# Mutating a nanobody against a Burkholderiaceae protein

The target was a carboxypeptidase regulatory-like domain-containing protein from Burkholderiaceae.

Target sequence: MRLKTVRYSTATALVATLVLTVSGHAFAQSPGLPPVETQGDISFVSGGIGHDEAEALRHDESQWPLSMGFFGPTADYLADVHVRIADSKGNEVMHADSRGPYMLVKLPPGSYTVYARYRTDEQHRAVNVAGNGHERVSFRFNVQ

Starting nanobody, numbered sequentially: EVQLVESGGGLVQAGGSLRLSCVASGIDIEDDAMAWYRQPPGNERDWVATIVDDKIYYADSVKGRFTVSRDNAKNTLYLQMNSLEPEDTATYYCWDIWRRIWGQGTLVTVSS

All structures and binding effects here are model predictions, so experiments might show something different.

## Variant 1: D31→N and V52→W

The mutations D31→N in CDR1 and V52→W in CDR2 weakened predicted binding. The binder's D31 had only grazed target R136 and S138, while V52 had packed against S138 and R140. The variant could not be placed reliably, perhaps because tryptophan was too bulky for valine's spot. The starting design remained the parent sequence.

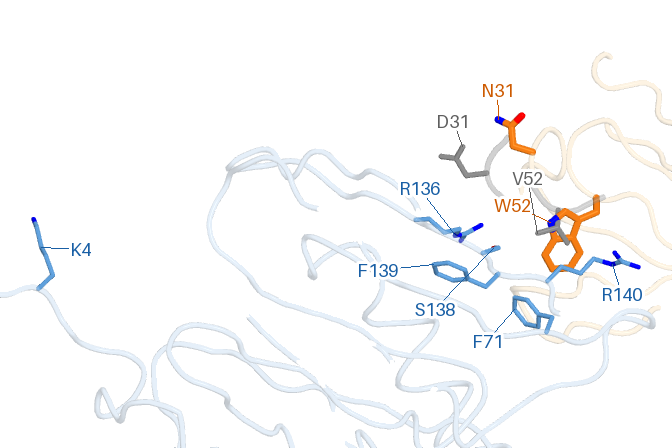
V52→W and D31→N near target R136, S138 and R140, with old side chains gray, new ones orange and target residues blue. Each close-up shows one of several predicted models, with close polar atoms joined by dashes; a bond that most other predictions lack is treated as absent in the text.

## Variant 2: D28→K and Y57→R

The binder was modified through D28→K and Y57→R, and its predicted affinity fell. D28 in CDR1 had no consistent contact, but Y57 in CDR2 had rested against target R140. No dependable pose emerged, though an arginine there could plausibly repel R140. Neither mutation was kept.

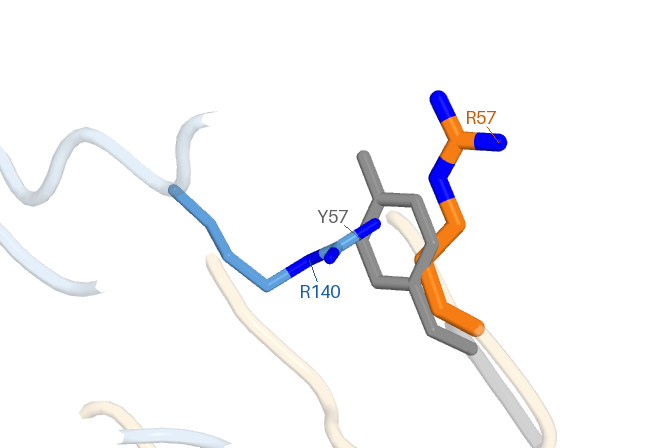
Y57→R beside target R140.

## Variant 3: D28→I and D53→I

Compared with the parent sequence, the binder carrying D28→I and D53→I showed a large predicted loss of affinity. Isoleucine could not reproduce the salt bridge between CDR2's D53 and target R125. With the pose uncertain and D28 also changed, however, that bridge could not be singled out as the cause. Both mutations were dropped.

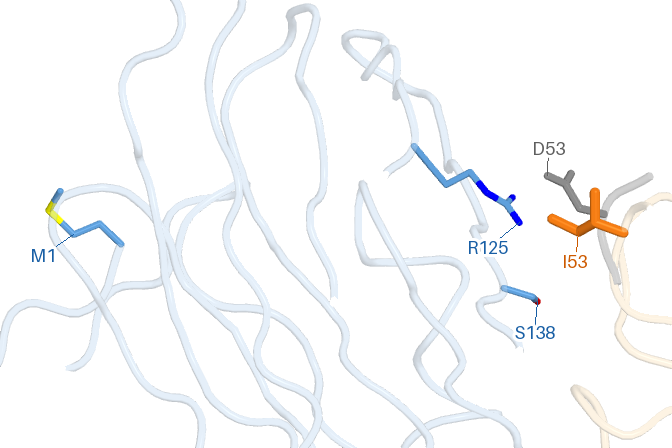
D53→I with target R125 and S138.

## Variant 4: D28→M and R99→Y

D28→M in CDR1 and R99→Y in CDR3 greatly weakened predicted binding. The binder's R99 had sat near target R136, so removing its positive charge might have relieved some repulsion. Instead the variant had no reliable pose and was discarded, a result the earlier contacts did not explain.

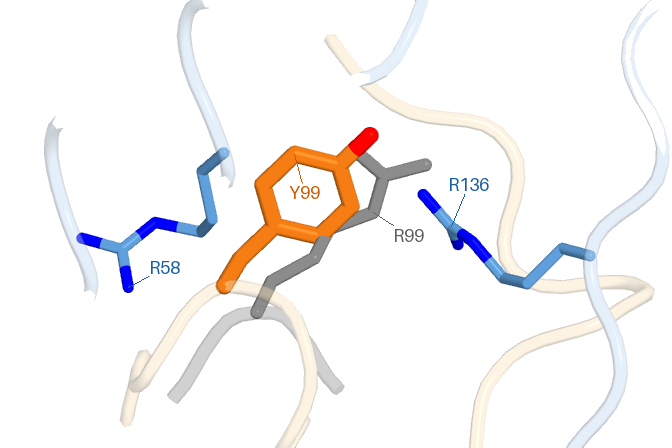
R99→Y with target R58 and R136.

## Variant 5: Y57→R and R100→L

With Y57→R and R100→L, the binder's predicted affinity fell sharply. R100 in CDR3 had hydrogen-bonded to target Y102 and the G48 backbone, and packed against Y77 and Y102, despite lying near the positive R58. Leucine's side chain cannot form such bonds, while position 57 again put a positive charge near target R140. The pose was too uncertain to apportion blame, and the parent sequence stood.

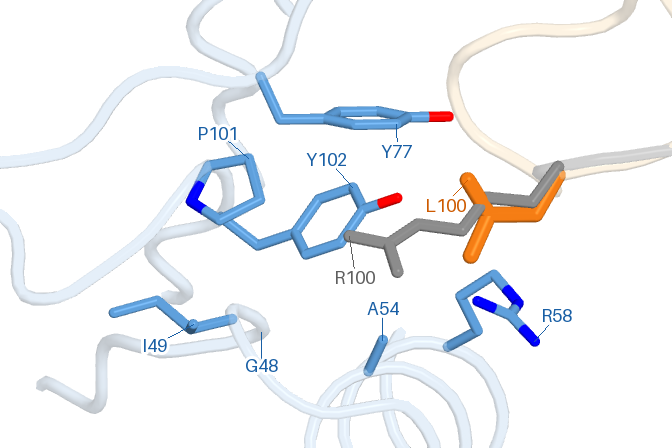
R100→L, overlaid on the earlier design's pose, with target G48, R58, Y77 and Y102.

## Variant 6: V52→I and I56→T

Relative to the parent sequence, the binder carrying V52→I and I56→T gained predicted affinity. Like valine, I52 packed against target S138 and R140, while neither residue at binder position 56 made a lasting contact. Isoleucine's extra carbon may have improved the fit without tryptophan's bulk, although threonine could have helped indirectly. This became the parent sequence.

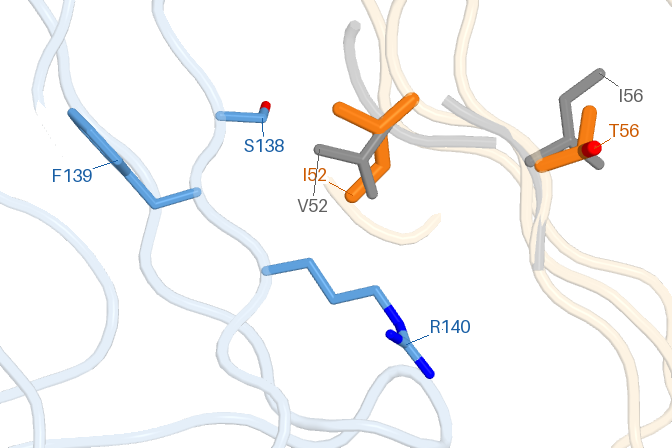
V52→I and I56→T near target S138, F139 and R140.

## Variant 7: A33→P and D53→G

A33→P in CDR1 and D53→G in CDR2 strengthened predicted binding. Proline kept alanine's packing against target F71 and may have stiffened the loop. Glycine gave up the salt bridge to target R125, so that bridge was dispensable here, and variant 3 may instead have suffered from isoleucine's bulk or its D28 mutation. Both changes were carried forward.

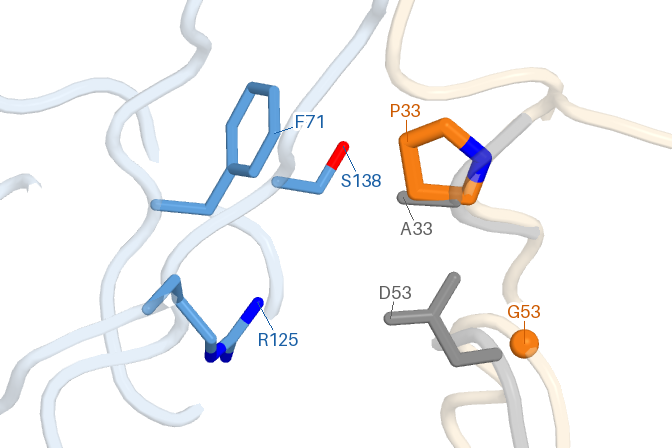
A33→P and D53→G with target F71, R125 and S138.

## Variant 8: R99→K and R100→K

The binder took on R99→K and R100→K, and its predicted affinity dropped steeply. In the parent sequence, R99 lay near target R136, while R100 hydrogen-bonded to G48 and Y102 and packed against A54 and Y77. Lysine retains the charge but lacks arginine's flat, hydrogen-bonding head. The variant found no convincing pose, suggesting that charge alone was insufficient, and it was set aside.

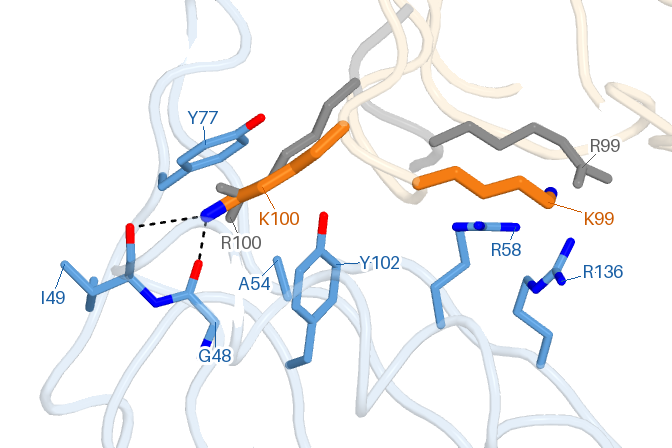
R99→K and R100→K with target G48, A54, Y77, Y102 and R136.

## Variant 9: D32→N and R100→N

Against the parent sequence, the binder with D32→N and R100→N showed a large loss of predicted affinity. CDR1's D32 had formed a salt bridge with target R136, which neutral asparagine reduced to a hydrogen bond. N100 lost arginine's bonds and merely brushed target R58 and Y77. Either loss could have mattered, and new packing between binder W95 and target A75 did not compensate. Neither mutation was retained.

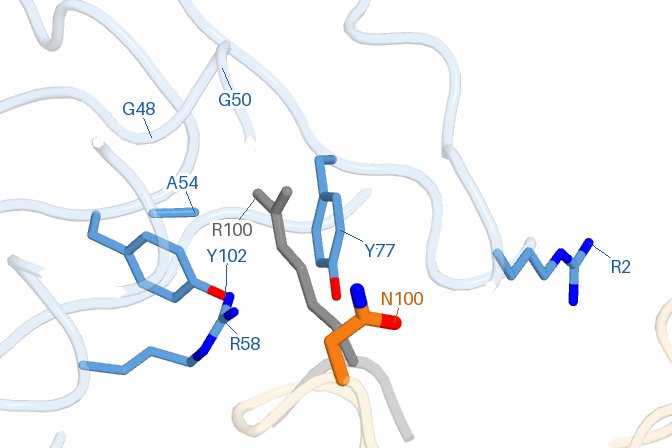
R100→N with target G48, A54, R58, Y77 and Y102.

## Variant 10: D31→N and Y57→L

D31→N in CDR1 and Y57→L in CDR2 made predicted binding much weaker. Binder position 31 stayed at the fringe of the interface. L57 packed against target P73 instead of R140, and binder I52 picked up contact with S138. An aromatic ring can lie flat against arginine, so losing it was a plausible cost, as was losing D31's charge near target R136. The pair was dropped.

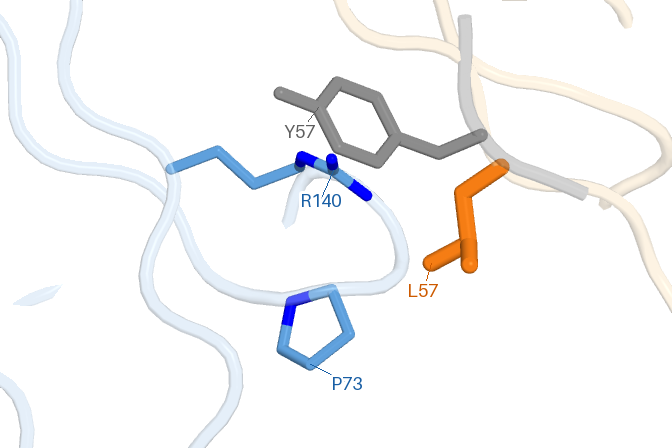
Y57→L with target P73 and R140.

## Variant 11: D31→Q and D32→Y

When CDR1 was changed by D31→Q and D32→Y, predicted affinity fell. Q31 still only skimmed target R136, while Y32 replaced the salt bridge to it with a hydrogen bond and packing. Binder I52 also lost its packing on target R140, and I97 on Y77. Removing both acids beside an arginine probably hurt, and the parent sequence was unchanged.

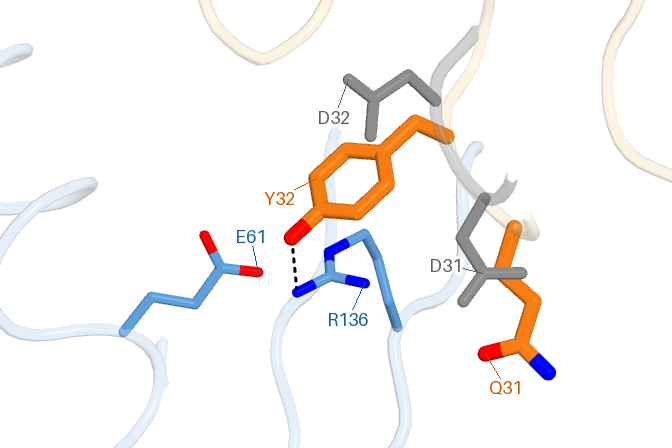
D32→Y and D31→Q with target E61 and R136.

## Variant 12: I97→L and R100→Y

Compared with the parent sequence, the binder carrying I97→L and R100→Y in CDR3 gained predicted affinity. L97 kept the packing on target F71 and A75 and the backbone hydrogen bond to Y77, but no longer packed against Y77. Y100 did pack there, while giving up arginine's hydrogen bonds and its contact with target A54. These contacts did not explain the gain, though removing a positive charge near target R58 may have helped. Both mutations joined the parent sequence.

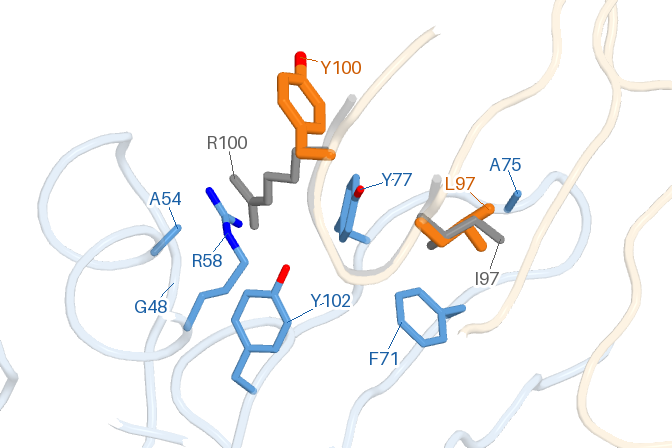
R100→Y and I97→L with target R58, F71, A75 and Y77.

## Variant 13: Y57→R and Y100→F

Y57→R in CDR2 and Y100→F in CDR3 severely weakened predicted binding. F100 packed against target Y77 just as tyrosine had. R57 packed against target P73 and R140 and hydrogen-bonded to the P73 backbone, and binder I52 gained contact with F71. However, R57 also brought its charge close to R140. That repulsion was the likeliest culprit, since the earlier R57 variants had also lost ground. This variant was discarded.

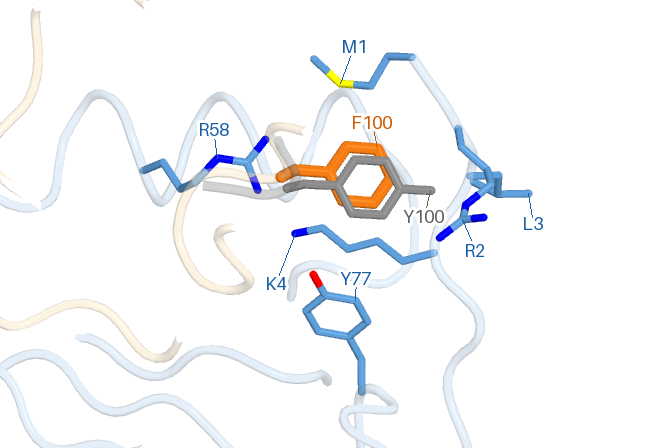
Y100→F with target R58 and Y77.

## Variant 14: Y57→W and Y100→G

The binder was altered through Y57→W and Y100→G, and its predicted affinity rose. W57 kept the packing against target R140, with a broader ring that may suit arginine better. G100 gave up packing on target Y77, making only glancing contact with it and R58. A side chain at position 100 was therefore not essential here, though neither mutation could be credited alone. This became the parent sequence.

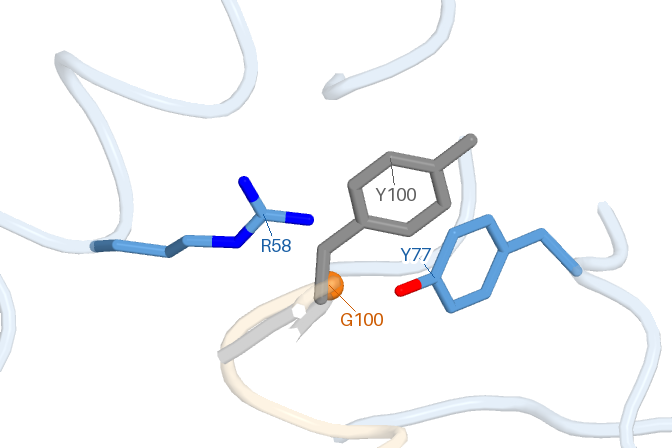
Y100→G with target R58 and Y77.

## Variant 15: W98→L and G100→E

Relative to the parent sequence, the binder carrying W98→L and G100→E lost a great deal of predicted affinity. CDR3's W98 had packed against target E61, S67, M68, G69, F71, Y102 and R136. It had also hydrogen-bonded to E61 and made backbone bonds with R58 and Y102. Leucine was probably too small to fill that site, and a glutamate near target R58 did not rescue it. The variant had no trustworthy pose and was dropped.

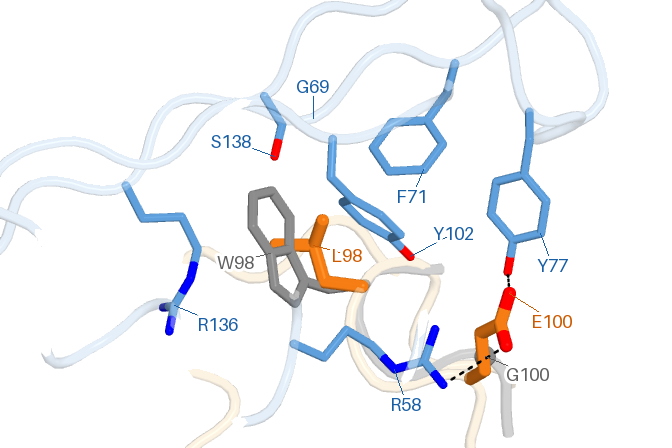
W98→L and G100→E with target R58, G69, F71, Y102 and R136.

## Variant 16: L97→Y and G100→P

L97→Y and G100→P in CDR3 greatly weakened predicted binding. L97 had nestled against target F71 and A75 with a backbone bond to Y77, while G100 had hardly engaged the target. Tyrosine may have overfilled the space, or proline may have distorted the loop. Without a reliable pose the cause stayed open, and neither was kept.

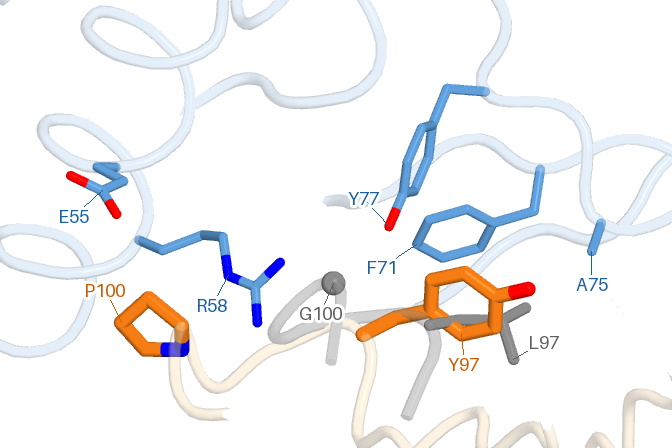
L97→Y and G100→P with target R58, F71, A75 and Y77.

## Variant 17: W98→V and R99→E

With W98→V and R99→E, the binder's predicted affinity fell steeply. R99 had made a backbone hydrogen bond with target R58 and lain near R136, so glutamate might have offered a better charge match. But valine removed W98's broad ring and its hydrogen-bond donor, probably the greater loss. The variant could not be placed with any certainty and was set aside.

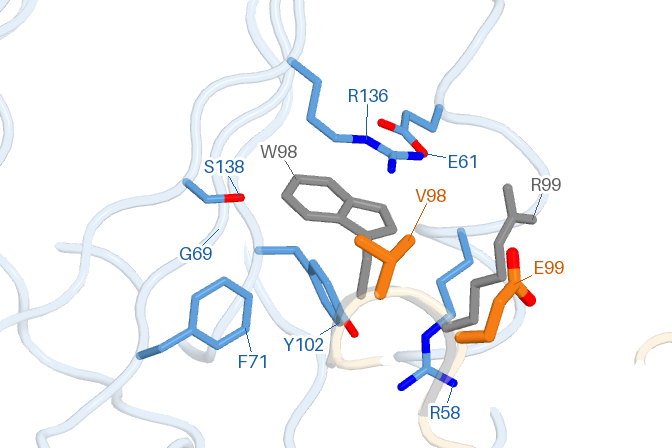
W98→V and R99→E, overlaid on the earlier design's pose, with target R58, E61, F71, Y102 and R136.

## The final design

Variant 14 was the best overall, with a confidently modelled interface and far stronger predicted binding than the start. It carried A33→P, V52→I, D53→G, I56→T, Y57→W, I97→L and R100→G.

Final sequence: EVQLVESGGGLVQAGGSLRLSCVASGIDIEDDPMAWYRQPPGNERDWVATIIGDKTWYADSVKGRFTVSRDNAKNTLYLQMNSLEPEDTATYYCWDLWRGIWGQGTLVTVSS

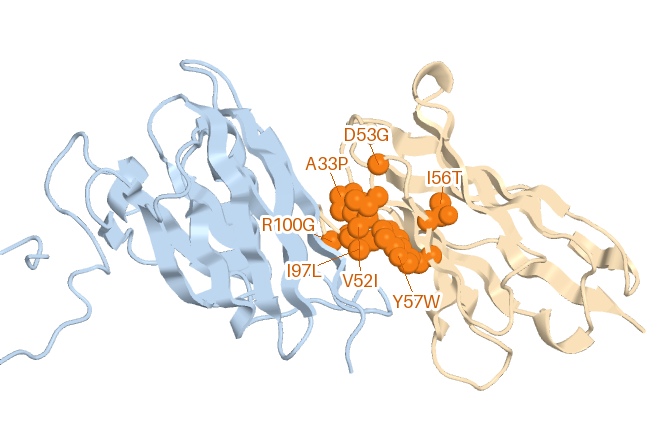
The final complex, with the target pale blue, the binder pale orange and side chains that differ from the start as orange spheres.

## What this target wants

The predictions favor a CDR3 anchored by W98, lying between the target's E61 helix and the strands carrying F71, Y102 and R136. Beside it, they favor a medium-sized aliphatic residue at binder position 97, against target F71 and A75. Binder W95 against target Y77, and framework Y37 and W47 against T74, also carried the interface but were never varied.

The target's arginines appear to want an acid at binder position 32, for R136, and an aromatic ring at 57, for R140. Compact nonpolar residues suited position 33, against target F71, and 52, against S138. Glycine was accepted at binder positions 53 and 100 despite the contacts lost.

The predictions argue against shrinking W98, neutralizing D32, placing arginine at 57 or putting large aromatics at 52 or 97. Every variant that changed binder D28, D31 or R99 also fared worse, for less clear reasons. Because all mutations came in pairs, these preferences remain inferences.